A tryptophan in a surface loop marks this site on an NAD(P)-dependent oxidoreductase from Methylocystaceae. A 70-residue minibinder rests against it and the leucine beside it.

Target: MRVFLTGGSGFLGAEATRLLVEAGHECAVLLRGDIEATRLAPLAARLHAIRGDLFAPESYREALTNFAPDALLHSGWRGVAGAERNDLGQLDNIVATGRLAAAAADAGARVLIGVGSQAEYGLLSGRVAEDAATEPTTLYGVAKLAAGRALLAIAAERGLRAVWGRVFSLYGPGEARLWLVPSLIRAFAAGRSPDLTPCEQIWEFTHVCDAAAALLALLDHEAHGVFNIGSGEPTPLRDAVLLLRDLTAPGVAPGFGRTPYRPDQIMHLEADISRICAATGWRPREPLARGFAETVEWFRSGGGEKIVNHVL

Starting binder: MDIFNDPKNKPVHRAVLRLILGGPSDKEIDDYLSDGDDADADQIGQNMMAEVRADPKKEAAFQEILKKYL

In silico complex, binder last:
Amino acid sequence: MRVFLTGGSGFLGAEATRLLVEAGHECAVLLRGDIEATRLAPLAARLHAIRGDLFAPESYREALTNFAPDALLHSGWRGVAGAERNDLGQLDNIVATGRLAAAAADAGARVLIGVGSQAEYGLLSGRVAEDAATEPTTLYGVAKLAAGRALLAIAAERGLRAVWGRVFSLYGPGEARLWLVPSLIRAFAAGRSPDLTPCEQIWEFTHVCDAAAALLALLDHEAHGVFNIGSGEPTPLRDAVLLLRDLTAPGVAPGFGRTPYRPDQIMHLEADISRICAATGWRPREPLARGFAETVEWFRSGGGEKIVNHVL
Amino acid sequence: MDIFNDPKNKPVHRAVLRLILGGPSDKEIDDYLSDGDDADADQIGQNMMAEVRADPKKEAAFQEILKKYL
Repeated sequence: MRVFLTGGSGFLGAEATRLLVEAGHECAVLLRGDIEATRLAPLAARLHAIRGDLFAPESYREALTNFAPDALLHSGWRGVAGAERNDLGQLDNIVATGRLAAAAADAGARVLIGVGSQAEYGLLSGRVAEDAATEPTTLYGVAKLAAGRALLAIAAERGLRAVWGRVFSLYGPGEARLWLVPSLIRAFAAGRSPDLTPCEQIWEFTHVCDAAAALLALLDHEAHGVFNIGSGEPTPLRDAVLLLRDLTAPGVAPGFGRTPYRPDQIMHLEADISRICAATGWRPREPLARGFAETVEWFRSGGGEKIVNHVL
Repeated sequence: MDIFNDPKNKPVHRAVLRLILGGPSDKEIDDYLSDGDDADADQIGQNMMAEVRADPKKEAAFQEILKKYL
């Protein structure tokens, strides 16, 4: 298929782009800068790099029309971390998603795929299926929910197939350095005892390759609607921390209990992935121990020294 | 800790990221803050403080940032 991507240089988007190219799809990626300065540099000769801005439709509309996509994969988003999650700029992502979906449909796309978030559910307590209430507690969660509904509504009005994939916690090679897993690896590798909560929560860790394969599975099958993308492997966070420690620096004691839980800490994060498994046959293939070992190796080989990647 | 999750403290958050990441541009910081997964995003502030506390020079610089942006 001819696939137009936003966020193709991001953590998930780059892996999805790689899998699409390897599966023989023709891909165009929307970039604000030079592809050689992104995670996509190894694929540059096999991609259509389109210079443009997700938030300025006039910057990409002509190139999108000329590309004539069969499918849109919308992974681009502004503001995922920290203070960005409750910034009013989150609302701009809703309009940007709607305009992109309409433009892709006008350009001939028959399939619209967007990347959502578990944040759309709000405060989770246990295993969450797609029919659960959506009670977002951040502007990020509000914007993701609204963007997904806008994309699905635009597709329905035009008789198109559409998918909104709600991603849970990701990890793997290429993850940015200040996120949980890379931070723990760096601390342990330096012989430091990280200050942690008691880490008593049940958590999940979805390998980025498994999440990218889920997006391809949703593209390749007659899937429509909202799908959770998760690991199906709920794990005590304490056990995950000890596994990373054992793979990195077995002699370092983690600083469990040195930091209190936040008042709104999710104590059980788990995706019900039954719907995507039934619709596509997709299932996670990366056991946590192997995925963590691969991630530790990637950091040891110098992969974690990258500061910033171009996204959107 | 929670100072990095409050939108009122966005200038502090960005200044500390610039300190930790070695002086990237505003565009590079924007790209960084838009990268990664959703469920772990709330931990970024704790991880930033771990980086700051691990280096006395960074700890001193952090106190100057707090004085500037308070």

None of these binders has been made or assayed, so every structure and binding effect is a prediction.

The tryptophan is the target's W179. Binder Y32 and I44 cover its neighbor L178, while the binder's acidic loop, D37 to D42, lies among target Y140, S169 and W179. Binder D31 forms a salt bridge with target R32, as does binder E51 with target R177 and R186. Each mutant is built from and compared with the incumbent, the best design so far.

The first mutant combines D31→F, D40→G and E51→M, and computed binding drops sharply. It removes the carboxylates behind those salt bridges, along with D40's hydrogen bond to target W203. No reliable pose emerges, so the damage cannot be apportioned.

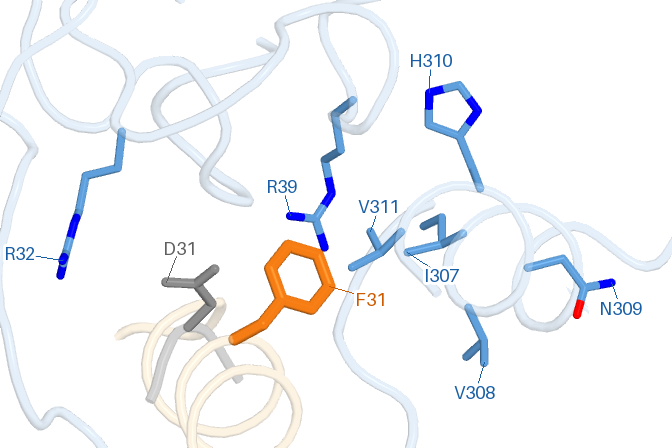
D31→F near target R32 and H310, with the old side chain gray, the new one orange and target residues blue. Only one of the repeated predictions is pictured each time, with dashes for its possible hydrogen bonds; a bond that most other predictions lack is treated as absent in the text.

I20→S with S34→D is predicted to be deleterious. In the incumbent, I20's backbone bonds to target R177 and S34 bonds to the backbone of target G79. A charged aspartate may replace that small hydroxyl poorly, but the mutant's placement is too uncertain to tell.

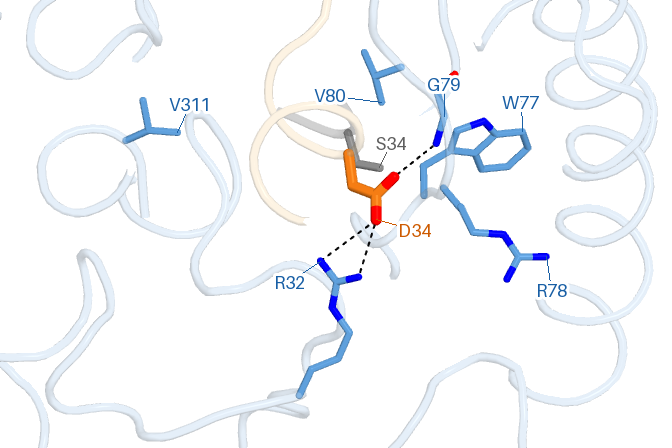
S34→D beside target W77, R78, G79 and V80.

With S34→A and E51→K, predicted affinity is much lower. Alanine has no hydroxyl for target G79, and lysine reverses the charge facing target R177 and R186. Repulsion is plausible, although there is no dependable structure to support it.

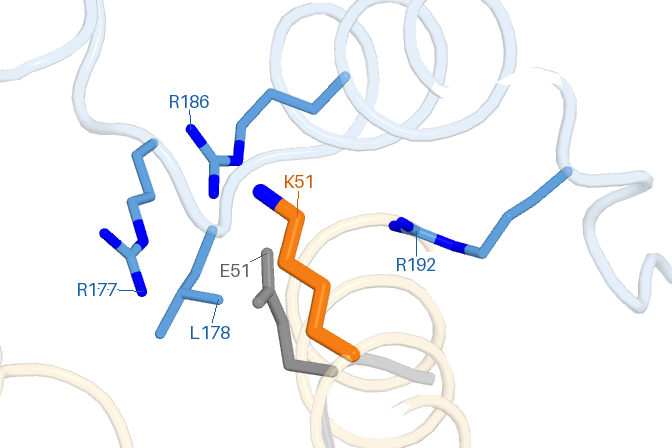
E51→K laid onto the incumbent's pose, near target R177 and R186.

K27→D, Y32→F and I44→F together raise computed binding. Binder position 27 exchanges a like charge near target R32 for a salt bridge. F32 gives up tyrosine's hydrogen bond to the target's L178 backbone but lies against A176, R177, L178 and L312. F44 keeps isoleucine's target partners, A81, L178 and W179. Charge matching and aromatic packing could both contribute, and all three substitutions are carried forward.

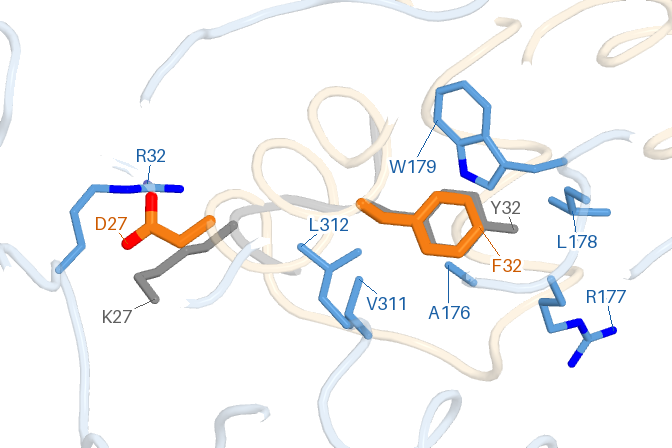
Y32→F and K27→D with target R32, A176, R177 and L178.

Introducing D30→W and F44→W lowers predicted affinity. Where D30 only grazes target R32, W30 contacts R32, F55 and R78, while W44 meets the same residues as F44. Meanwhile, binder F4, P7 and K10 lose contacts with target A83, N86 and E84, suggesting that the added bulk shifts the binder.

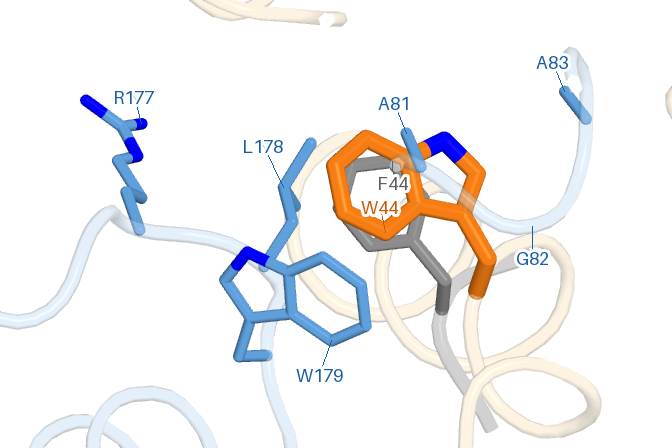
F44→W against target A81, L178 and W179.

The pair H13→Q and A41→D is predicted to be beneficial. Q13 keeps histidine's hydrogen bond to the backbone of target A83. D41 merely brushes target W179, whereas alanine sits against both A81 and W179, and the backbone of binder D35 gains a bond to W179. These contacts do not clearly explain the gain. The mutant becomes the incumbent.

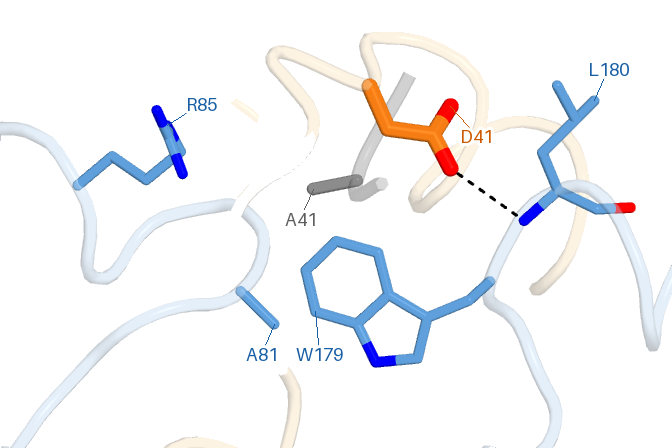
A41→D near target A81, R85 and W179.

S34→V alone sends computed binding far down. Valine touches target W77, R78 and V80 but cannot make serine's hydrogen bond to the G79 backbone. The bond from binder D35 to target W179 also goes, as does the bridge from binder E51 to target R177. Nonpolar contact seems a poor exchange for a small hydroxyl here.

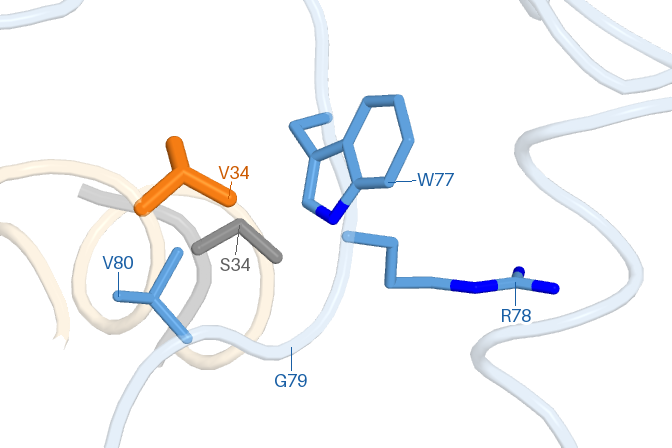
S34→V beside target W77, R78, G79 and V80.

For D37→V with E51→Q, predicted affinity is lower. Binder residue 37 moves its contact from target L170 to S117. Q51 leans on target L178 but, being neutral, forfeits the salt bridges to R177 and R186. That is a likely cost, though neither substitution is isolated.

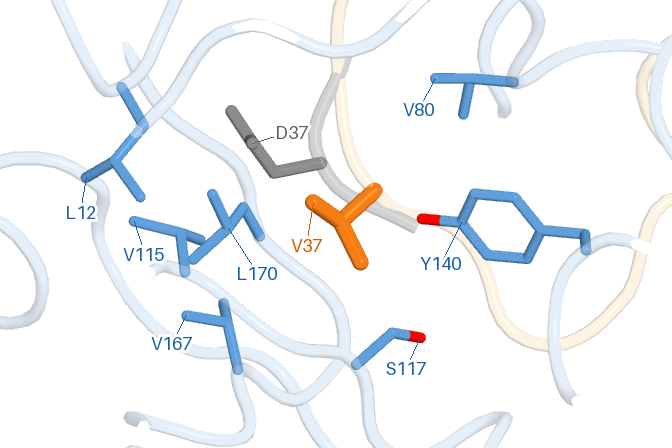
D37→V among target S117, Y140 and L170.

Combining F32→W, D38→N and E51→D is predicted to be strongly deleterious. This enlarges the ring on target L178, neutralizes a partner of target R85, and shortens the acid that reaches target R177 and R186. Any of these could matter, and the mutant cannot be placed with confidence.

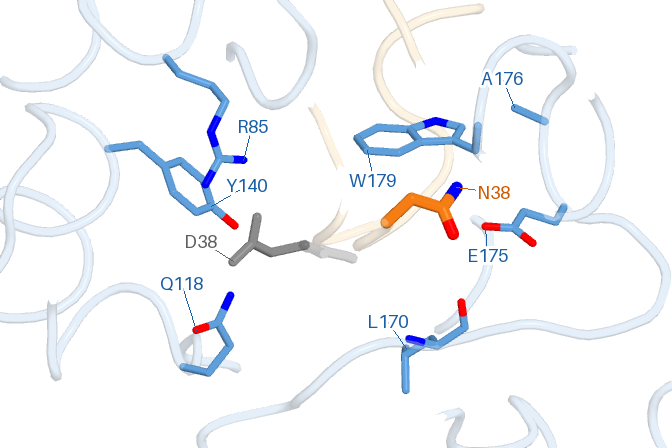
D38→N laid onto the incumbent's pose, near target R85, Q118 and Y140.

D37→L is predicted to be neutral. Leucine retains aspartate's contact with target L170 and extends to L12 and V167. Touching more of the target does not guarantee a benefit, and the incumbent keeps D37.

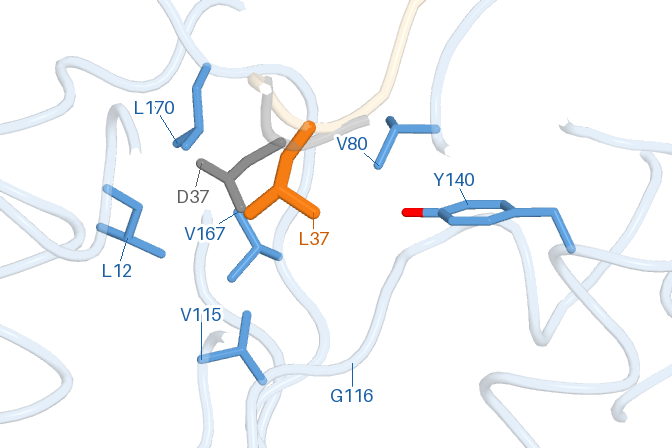
D37→L among target L12, V167 and L170.

With P24→A and D40→N, computed binding goes up. A24 only skims target V311, where proline has no stable contact. D40 has little contact with the target in this incumbent, but N40 hydrogen-bonds to target S169, W203 and the L170 backbone, and pairs main chains with L180. An amide can donate hydrogen bonds as a carboxylate cannot, which may explain the gain, though A24 could contribute. Both are retained.

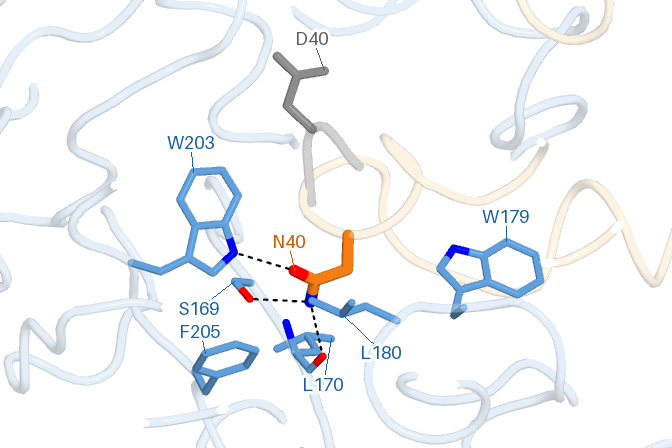
D40→N with target S169, L170, L180 and W203, the old binder laid onto the new pose.

The reversion F32→Y leaves predicted affinity essentially unchanged. The ring still covers target A176 and L178, and tyrosine bonds to the backbones of R177 and L178, while binder D42 loses its bond to target Q265. Either ring seems acceptable, and F32 stays.

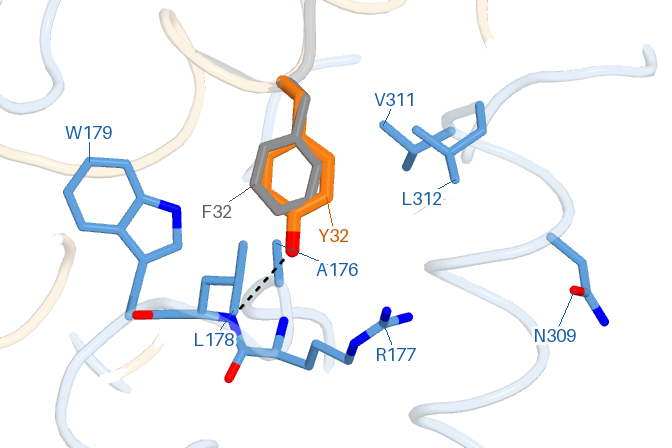
F32→Y beside target A176, R177 and L178.

I20→S, L21→R and E28→R make computed binding fall steeply. In the incumbent, L21 rests on target V311 and L312, with I20 and E28 making only glancing contact nearby. Polar and charged replacements may suit that nonpolar tail badly, but no trustworthy pose shows this.

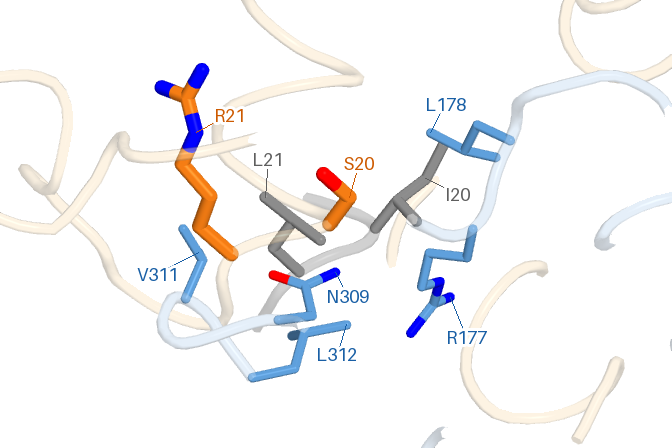
L21→R and I20→S laid onto the incumbent's pose, near target R177, V311 and L312.

On its own, L21→E gives a far lower predicted affinity. A carboxylate replaces the hydrocarbon against target V311 and L312, and the binding mode becomes uncertain. Here the loss belongs to one position, which appears to tolerate charge poorly.

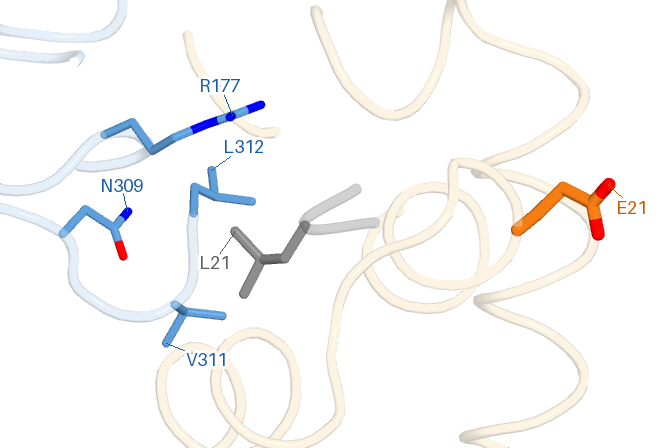
L21→E laid onto the incumbent's pose, near target V311 and L312.

The reversion D41→A is predicted to be beneficial. In this incumbent, D41 forms a salt bridge with target R85 and bonds to the G82 backbone. Alanine surrenders both and keeps the packing against target A81 and W179. Perhaps stripping water from the aspartate costs more than its bonds repay. The result also suggests that Q13 drives the earlier paired gain, though the background differs. A41 is carried forward.

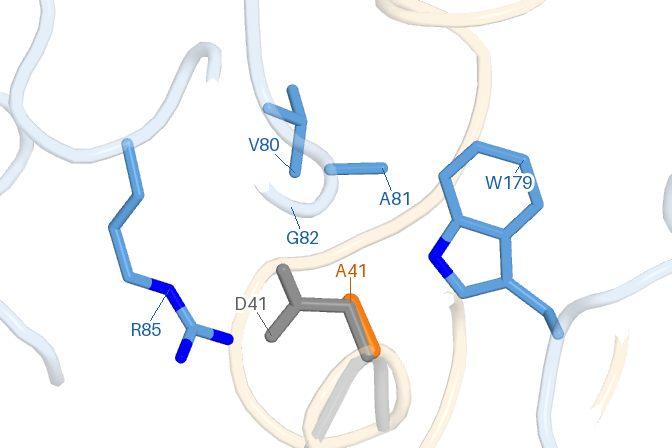
D41→A among target A81, G82, R85 and W179.

L21→K with N47→Y greatly reduces computed binding. K21 touches target L312, whereas leucine in this incumbent lightly meets R177 and V308. Y47 spreads over target L178, W179, L180 and S183 but loses asparagine's hydrogen bonds to S183 and the L178 backbone. The new charge, the lost bonds or both may be responsible.

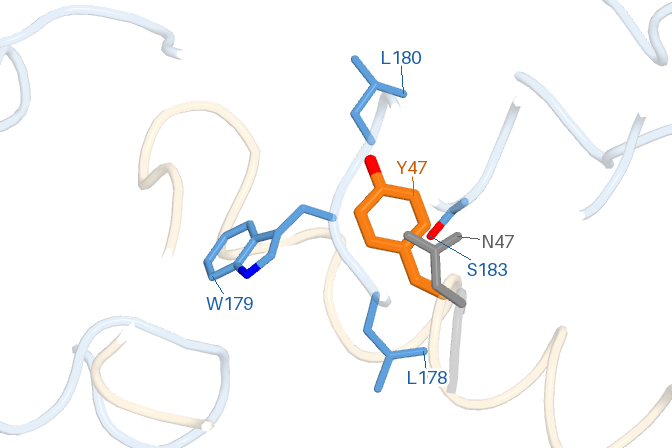
N47→Y against target L178, W179, L180 and S183.

The best design therefore carries H13→Q, P24→A, K27→D, Y32→F, D40→N and I44→F. Its interface is confidently modelled, and its predicted binding is far better than that of the starting binder.

Final binder: MDIFNDPKNKPVQRAVLRLILGGASDDEIDDFLSDGDDANADQFGQNMMAEVRADPKKEAAFQEILKKYL

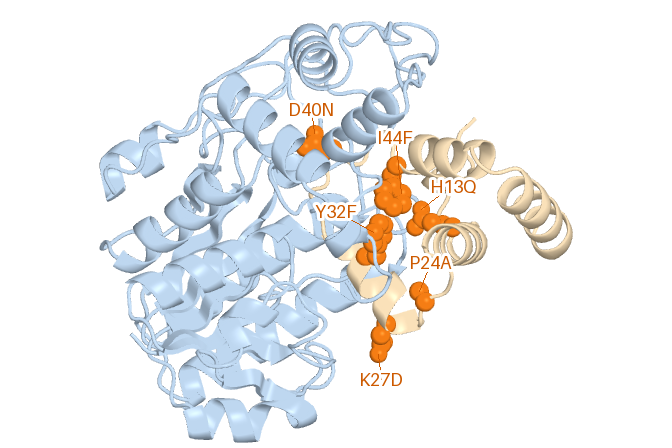
The final complex, with the target pale blue, the binder pale orange and side chains that differ from the start as orange spheres.

Against this target, the predictions favor nonpolar cover for L178 and W179: phenylalanine or tyrosine at binder position 32, phenylalanine at 44 and a small alanine at 41. Around that patch they favor compact, neutral hydrogen-bonding groups, most clearly serine at 34, with asparagine at 40 and 47 and glutamine at 13. Acids at binder positions 27, 31, 38 and 51 complement target R32, R85 and R186, although the evidence for these, as for 13, 40, 44 and 47, comes from combined substitutions. The predictions argue against charge at binder position 21, against replacing S34 or E51, and against bulk that adds contact at the expense of existing hydrogen bonds.